Target, phage head-tail connector protein (the sequence may be one domain of it): MANDSILERVKNALGITDDYQDDTLTEYVNEVIDFLKEAGVKEQNITIGVITRGVADLWSYGANDGNLSSYFIQRASQLALK

Starting binder, a nanobody numbered sequentially from its first residue: QVQLVESGGGLVQAGGSLRLSCAASRRTDSFLSMAWFRQAPGKEREFVAKIETYGGTTTYGDSVKGRFTISRDNAEYLVYLQMDSLKPEDTAVYYCAAQEYYTSSVGDSYFDYWGQGTQVTVSS

In silico complex, binder last:
């Protein structure tokens, strides 16, 4: 019954079970948080779900260049207005 | 400049309780976590508890799990450590620390800001 860190909660959401990707995922977590802060999203609106969605965008791009999706950018803009 | 200030330390009997507080001088940023560490005489500094800013996840050292509770006052940038069922081996200087950039590590080298410490003494 341990609380999982942000990294572990992101890994669980993405179905990642090993630790070989921990450094990369950690960088993505920080990148997403930084993006949300720069977009003007307030601390209370930066949830694990939003962080995980952004990391999933960055993570799923074997065929793409690792960018945040247009959906996520739109969502961040909406959250920044709250 | 970031300042962390601990309070609430003191002398308490074994089995007793004590609550430590940590106040940060900066209200609007952007610590990714806050934590408590402790150092007993002749021992290395050890991790006690961490609370992550986003999601509120808490992590505890094995020796304090079930007895200590870390919490955060969202409105005041205050972090607390509630210490119950205190034992003489909990005697230490307790330090508040803050992490500016996220990592899941609880190693002390990953914390950017540190308080001066507050003494907790548990008598038998």

All structures and all verdicts on binding below come from computation; none has been measured in a laboratory.

## Candidate 1: L32Y

The first edit is in CDR1. In the reference, which for now is the starting binder, the greasy side chain of L32 sits against the target's I33. L32Y replaces it with a larger aromatic ring that carries a hydroxyl, so the residue gains both bulk and some polarity.

Predicted binding is weaker, and the reference stays as it was. The model does not place Y32 with enough certainty to read its contacts. One possible reason is size: a tyrosine may not fit where the leucine sat. Without a reliable position for the ring, that remains a guess.

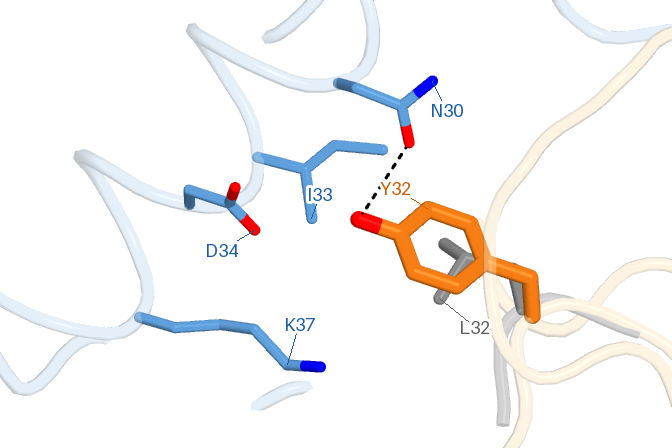
Close-up of L32Y near the target's N30, I33, D34 and K37, with the old side chain in gray, the new one in orange and the target's residues in blue. In every panel, a dashed line is a polar contact in that particular model; the text goes by what most predictions agree on, which may be fewer bonds.

## Candidate 2: G55A

G55 is in CDR2. Glycine has no side chain, and here it makes only slight contact with the target's R9 and I48. G55A adds a single methyl group, the smallest step up in size that a residue can take.

The modelled interface neither improves nor deteriorates to any clear degree, so G55 stays in the reference. In the new model, A55 rests against the target's I6. A methyl group offers only a little nonpolar surface, which may be why this extra contact hardly registers.

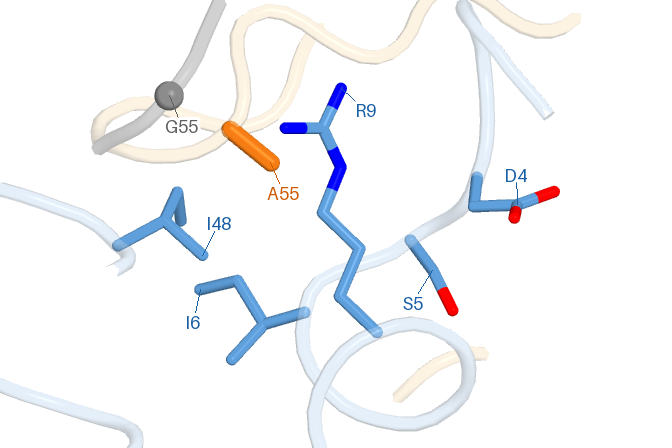
Close-up of G55A near the target's D4, S5, I6, R9 and I48.

## Candidate 3: T53H and E100K

This candidate carries two edits. T53, in CDR2, lies against the target's E43. T53H exchanges a small polar side chain for a larger polar ring. E100, in CDR3, has no steady contact with the target, and E100K turns its negative charge into a positive one.

The pair is expected to help, and both edits are carried forward into a new reference. H53 now hydrogen-bonds to E43, and the neighboring Y54 gains a hydrogen bond to the same glutamate. K100, like E100 before it, has no steady contact.

A likely reason is that histidine's polar ring suits the acidic side chain of E43. Still, the two edits were never tested apart, so the gain belongs to the pair, and the share due to K100 is unknown.

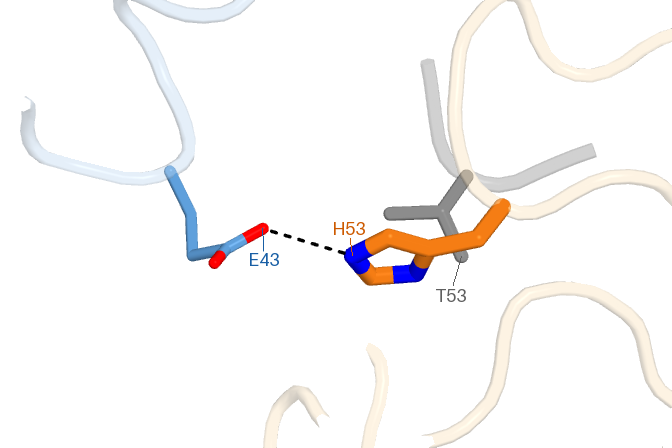
Close-up of T53H near the target's E43.

## Candidate 4: Y102S

Y102 is in CDR3 and has several contacts at once. Its side chain lies against the target's I6, L7 and V29 and hydrogen-bonds to the backbone of L7. Its own backbone also hydrogen-bonds to N30. Y102S keeps a hydroxyl but removes the aromatic ring, leaving a much shorter side chain.

Predicted binding is far weaker, and Y102 is kept. The model gives no dependable placement for S102, so its contacts cannot be compared one by one. The probable reason is size: serine is too small to cover the nonpolar surface that tyrosine covers.

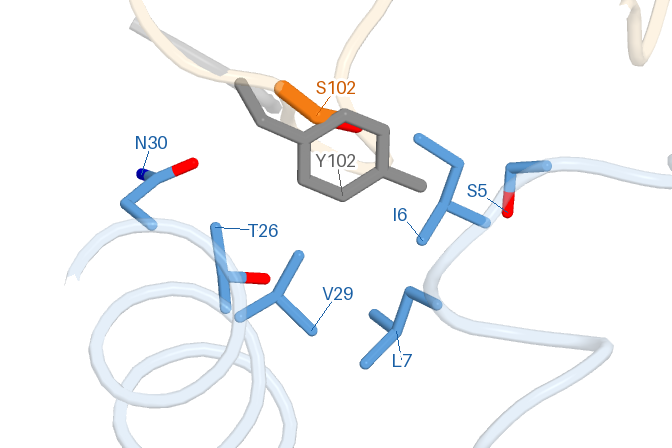
Close-up of Y102S near the target's S5, I6, L7, T26, V29 and N30.

## Candidate 5: E52Y and Y54F

Two CDR2 residues change together. E52 lies against the target's S5, and its side chain hydrogen-bonds to the backbone of I6. Y54 sits against I33, E43, I46 and I51 and hydrogen-bonds to E43. E52Y swaps a negative charge for an aromatic ring, while Y54F keeps the ring and removes only its hydroxyl.

The modelled interface deteriorates sharply, and neither edit is kept. Neither new side chain has a position that can be relied on. Both edits take away a polar group that was hydrogen-bonded to the target, which may account for the loss. How much each one contributes cannot be told from this candidate.

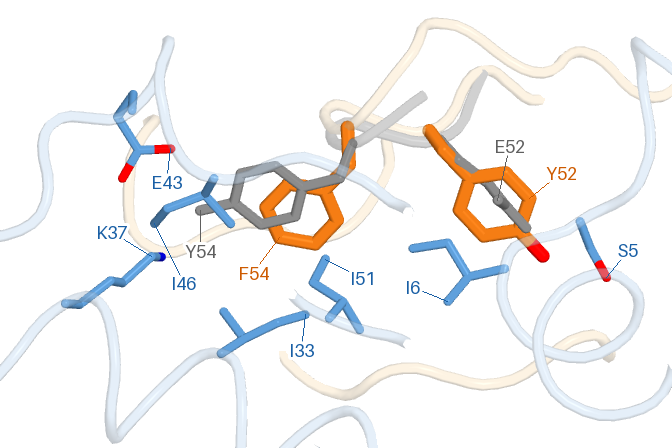
Close-up of Y54F and E52Y, with the variant laid onto the earlier design's pose, near the target's S5, I6, I33, K37, E43, I46 and I51.

## Candidate 6: Y102W

Y102 changes again, with its contacts to I6, L7, V29 and N30 as described for candidate 4. Where serine took the aromatic ring away, Y102W enlarges it. Tryptophan is bulkier than tyrosine and has no hydroxyl.

This edit is expected to hurt binding badly, and the reference keeps Y102. W102 does lie against I6, L7, T26 and V29, and its backbone keeps the hydrogen bond to N30. Missing is the side chain's hydrogen bond to the backbone of L7. Elsewhere, T58 loses a hydrogen bond to N3.

The likely reason is that nonpolar contact alone does not make up for the missing hydroxyl, although the extra bulk may also matter.

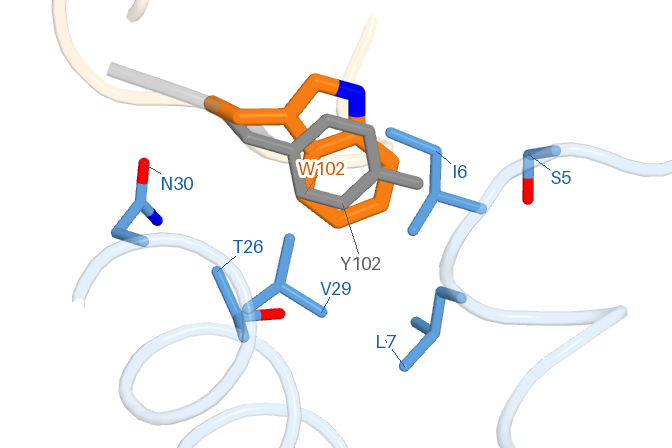
Close-up of Y102W near the target's S5, I6, L7, T26, V29 and N30.

## Candidate 7: G55A

The methyl group from candidate 2 returns, this time in a reference that carries H53 and K100. Here G55 has only a slight contact with the target's I48.

This time the candidate comes out ahead in the prediction, and G55A joins T53H and E100K in the reference. A55 makes slight contacts with D4, I6 and I48. Y102 also gains contact with T26, while T58 loses its side chain's hydrogen bond to N3 and keeps the one made by its backbone.

A small nonpolar group beside two isoleucines is a sensible match, but the contacts are too light to explain the gain fully. Nor do they show why the same edit made no clear difference before. The lesson is that an edit's predicted value can depend on what surrounds it.

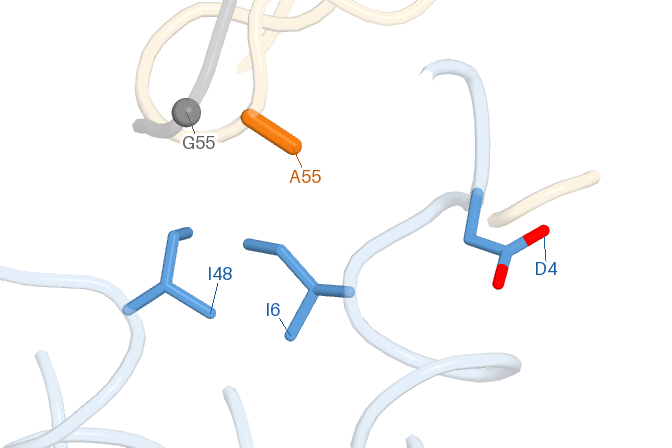
Close-up of G55A near the target's D4, I6 and I48.

## Candidate 8: T58Q

T58 is near the end of CDR2. Its backbone hydrogen-bonds to the target's N3, and its side chain no longer has a listed contact. T58Q installs a longer side chain ending in a polar amide.

Predicted binding is essentially unchanged, and T58 stays. The backbone of Q58 makes the same hydrogen bond to N3, and the longer side chain adds no contact of its own. With the one listed interaction preserved, a level result is unsurprising.

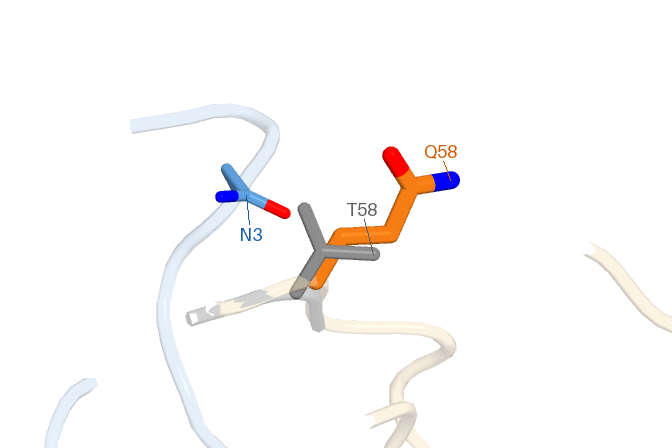
Close-up of T58Q near the target's N3.

## Candidate 9: Y102V

In the current reference, Y102 lies against the target's I6, L7, T26 and V29. Its side chain hydrogen-bonds to the backbone of L7, and its backbone to N30. Y102V puts a compact, purely nonpolar side chain in place of the tyrosine.

Predicted binding is much weaker, so the tyrosine stays. V102 still touches I6, T26 and V29, and the backbone hydrogen bond to N30 survives. The contact with L7 is gone, along with the hydrogen bond to that residue's backbone.

Valine is greasy enough for this surface, but it is smaller than tyrosine and has no hydroxyl. Those two shortages probably explain the drop together.

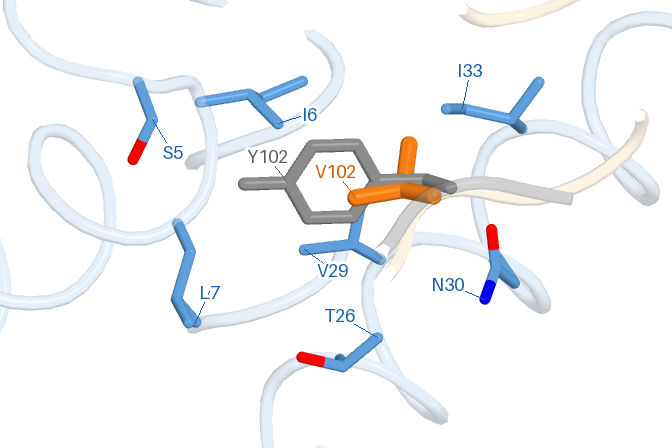
Close-up of Y102V near the target's S5, I6, L7, T26, V29, N30 and I33.

## Candidate 10: E52L

E52 is now edited alone. It lies against the target's S5, and its side chain hydrogen-bonds to the backbone of I6. E52L replaces the charged group with a nonpolar one of roughly similar size.

The edit is predicted to weaken binding severely, and E52 is retained. L52 has no trustworthy position in the model. The plausible reason is polarity: leucine cannot form the hydrogen bond that glutamate makes to the backbone of I6.

This candidate also sheds light on candidate 5. Losing E52 is enough by itself for a large predicted drop, though that does not clear Y54F of a share in the earlier one.

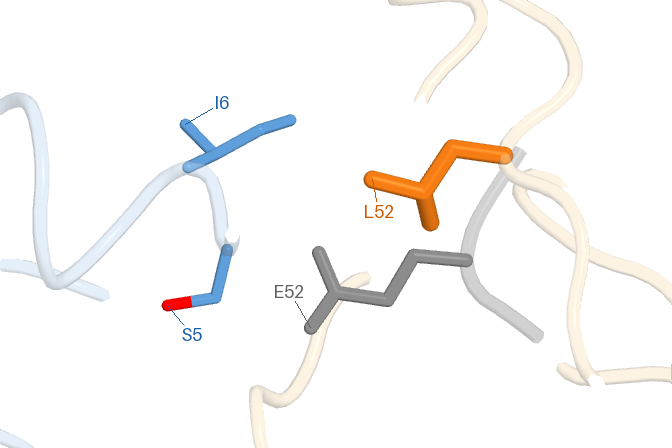
Close-up of E52L near the target's S5 and I6.

## Candidate 11: S104N

S104, in CDR3, makes only a slight contact with the target's L7. S104N brings in a somewhat larger polar side chain.

The prediction shows no clear change, and S104 remains in the reference. N104 rests more firmly against L7. A polar amide beside a leucine is not an especially good match, which may be why the closer contact brings no visible benefit.

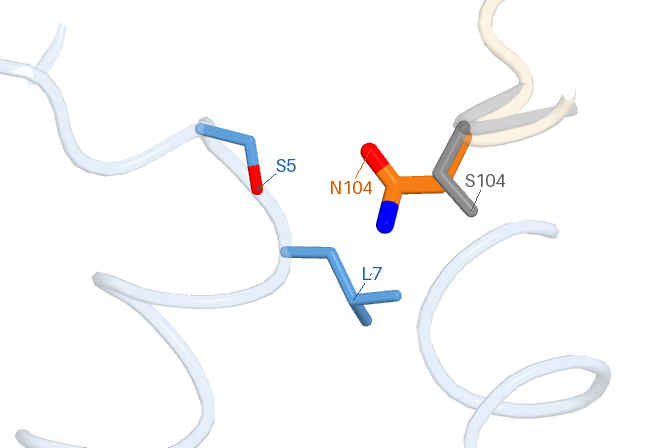
Close-up of S104N near the target's S5 and L7.

## Candidate 12: Y54N

Y54, in CDR2, covers a wide stretch of the target: its side chain lies against I6, I33, E43, I46 and I51 and hydrogen-bonds to E43. Y54N replaces the aromatic ring with a short polar side chain.

The modelled interface is much worse, and the reference keeps Y54. N54 still touches I6 and I51, and its side chain finds a new hydrogen bond, to the backbone of I46. It no longer reaches I33 or E43.

The likely reason is size and greasiness. Asparagine is too small and too polar to cover this cluster of isoleucines as tyrosine does, and one new hydrogen bond does not make up the difference.

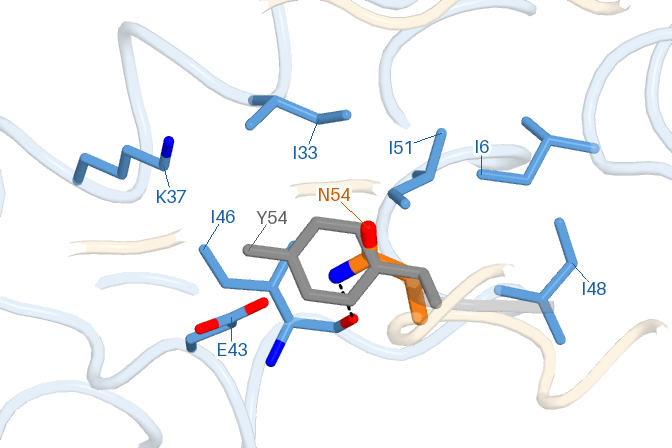
Close-up of Y54N near the target's I6, I33, K37, E43, I46, I48 and I51.

## Candidate 13: D29E and L32D

Both edits are in CDR1. D29 has no steady contact with the target, and D29E lengthens its side chain while keeping the negative charge. L32 now touches I33 only slightly, and L32D replaces its nonpolar side chain with a charged one.

Predicted binding holds level, and neither edit is adopted. E29 and D32 both lack steady contact with the target, while A55 settles more closely against I48. Since the old residues contributed little contact, replacing them may simply cost little. The edits came as a pair, however, so opposite effects could also be canceling out.

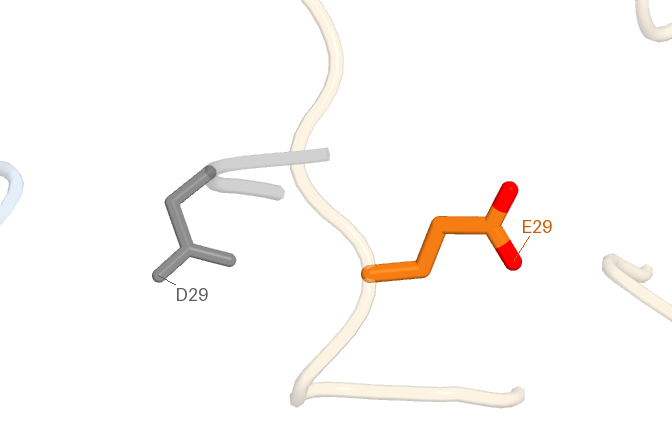
Close-up of D29E, with the old binder laid onto the new pose and no target residue close enough to be drawn.

## Candidate 14: Y102W

Tryptophan is tried again at position 102, now with A55 in the reference. Y102 lies against the target's I6, L7, T26 and V29, with its side chain hydrogen-bonded to the backbone of L7 and its backbone to N30.

The candidate falls behind in the prediction, plainly but by less than in candidate 6, and Y102 stays. W102 keeps its contacts with I6, L7 and T26 and the backbone hydrogen bond to N30. It loses V29 and the hydrogen bond to the backbone of L7, while A55 moves against I6.

As before, the missing hydroxyl is the simplest explanation. The contacts do not show why the penalty is smaller here.

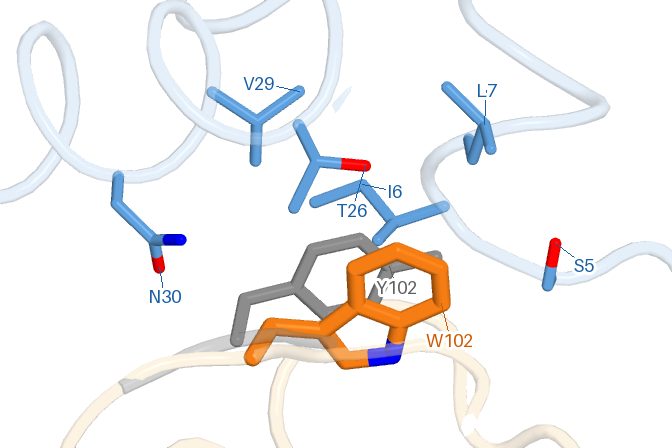
Close-up of Y102W near the target's S5, I6, L7, T26, V29 and N30.

## Candidate 15: A55Y

A55 makes slight contacts with the target's D4, I6 and I48. A55Y goes far beyond the earlier step from glycine to alanine, placing a large aromatic ring with a hydroxyl at this position in CDR2.

Predicted binding is far weaker, and A55 stays. On paper, Y55 gains contacts: it lies against I6 and I48, and its side chain hydrogen-bonds to the backbone of I48. Nearby, H53 now rests against E43, but Y54 loses its hydrogen bond to that glutamate.

The probable reason is bulk, with the large ring disturbing neighbors that already work well. More contacts at one position do not guarantee a better interface.

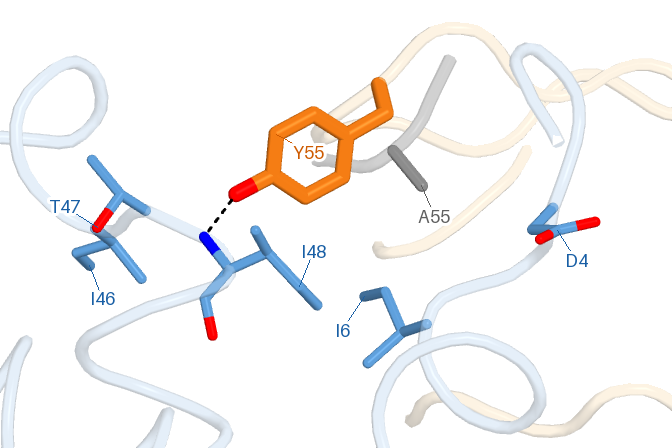
Close-up of A55Y near the target's D4, I6, I46, T47 and I48.

## Candidate 16: T58S

The backbone of T58 hydrogen-bonds to the target's N3. T58S trims one methyl group and keeps the hydroxyl, a mild edit by most standards.

Even so, it is expected to hurt binding, and T58 is kept. S58 has no steady contact with the target, so the hydrogen bond to N3 is gone. Its loss fits the weaker prediction, and it fits candidate 8, where glutamine kept that bond and binding held level. Why so small a trim should break a bond made by the backbone is not evident from the contacts.

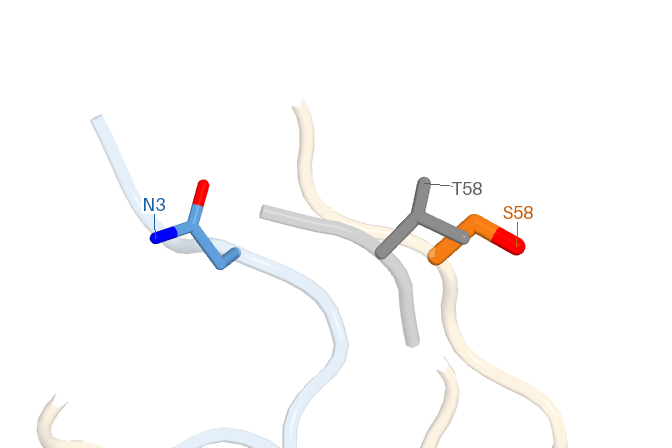
Close-up of T58S near the target's N3.

## Candidate 17: S104E

S104 touches the target's L7 only slightly. S104E introduces a longer side chain with a negative charge.

The prediction shows no clear difference, and S104 stays. E104 hydrogen-bonds to S5 and lies against L7. Meanwhile E52 shifts its contact from S5 to I6 and loses its hydrogen bond to the backbone of I6, and T57 loses contact with N3. The new contacts may be offset by those lost in CDR2, which would leave the total about where it began.

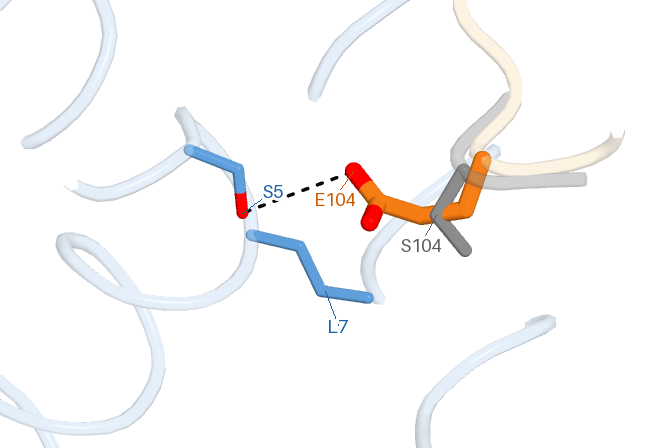
Close-up of S104E near the target's S5 and L7.

## Candidate 18: L32P

L32, in CDR1, has only a slight contact with the target's I33. L32P replaces its flexible nonpolar side chain with proline's compact ring.

Predicted binding is stronger, and L32P is carried forward into the reference. P32 has no steady contact with the target, while nearby S30 now lies against E43. The leucine's contact was slight, so losing it probably costs little, but the contacts do not fully explain why the edit should help.

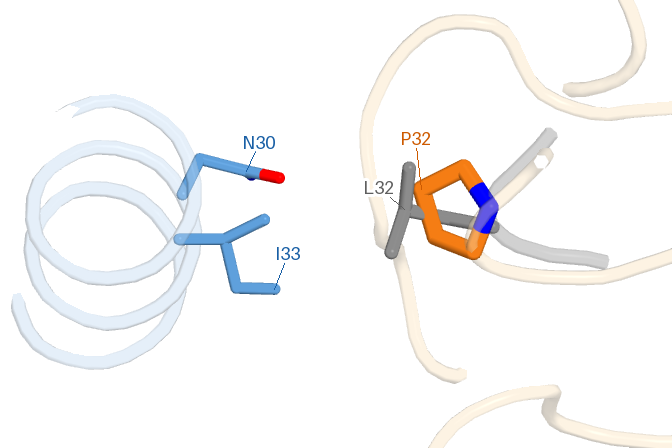
Close-up of L32P near the target's N30 and I33.

## The final design

The best design found carries four edits: L32P, T53H, G55A and E100K. It is predicted to bind far better than the starting binder, and the model has moderate confidence in its interface.

The final binder sequence: QVQLVESGGGLVQAGGSLRLSCAASRRTDSFPSMAWFRQAPGKEREFVAKIEHYAGTTTYGDSVKGRFTISRDNAEYLVYLQMDSLKPEDTAVYYCAAQKYYTSSVGDSYFDYWGQGTQVTVSS

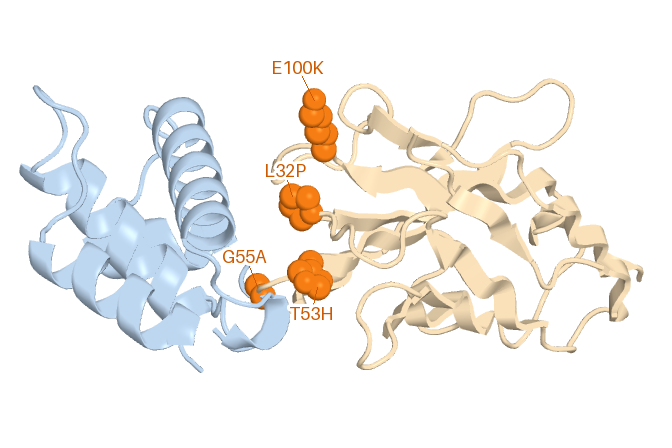
The whole final complex, with the target in pale blue, the binder in pale orange and the side chains that differ from the start shown as orange spheres.

## What this target wants from a binder

The predictions favor a tyrosine at position 102, set against the target's I6, L7 and V29. Serine, valine and tryptophan all come out behind there. The position seems to need both an aromatic ring and a hydroxyl that can hydrogen-bond to the backbone of L7.

Position 52 favors glutamate, whose side chain hydrogen-bonds to the backbone of I6. Leucine alone brings a large predicted loss. Tyrosine also fares badly, though only in company with Y54F.

Position 54 favors a tyrosine, broad enough to cover I6, I33, I46 and I51 and polar enough to hydrogen-bond to E43. Asparagine is a poor substitute in the prediction. Phenylalanine was modelled only beside E52Y, so the value of the hydroxyl alone is unsettled.

At position 58 the useful feature appears to be the backbone hydrogen bond to N3. Threonine and glutamine keep it, while serine loses it and falls behind. T57 also touches N3, D4 and S5 in the final model, but it was never edited, so its importance is untested.

Position 55 favors something small. Alanine is level with glycine in one setting and better in another, while tyrosine is far worse. Position 104 is tolerant, with serine, asparagine and glutamate all about equal. Position 32 does not seem to need its contact with I33: proline is favored over leucine, and tyrosine is disfavored. Histidine at 53 and lysine at 100 are favored as a pair, with the credit still undivided.

Overall, the predictions favor keeping side chains that combine nonpolar cover with a well-placed hydrogen bond. They advise against bulk at position 55, and against trading away the polar groups of E52 and Y102 for greasy surface alone.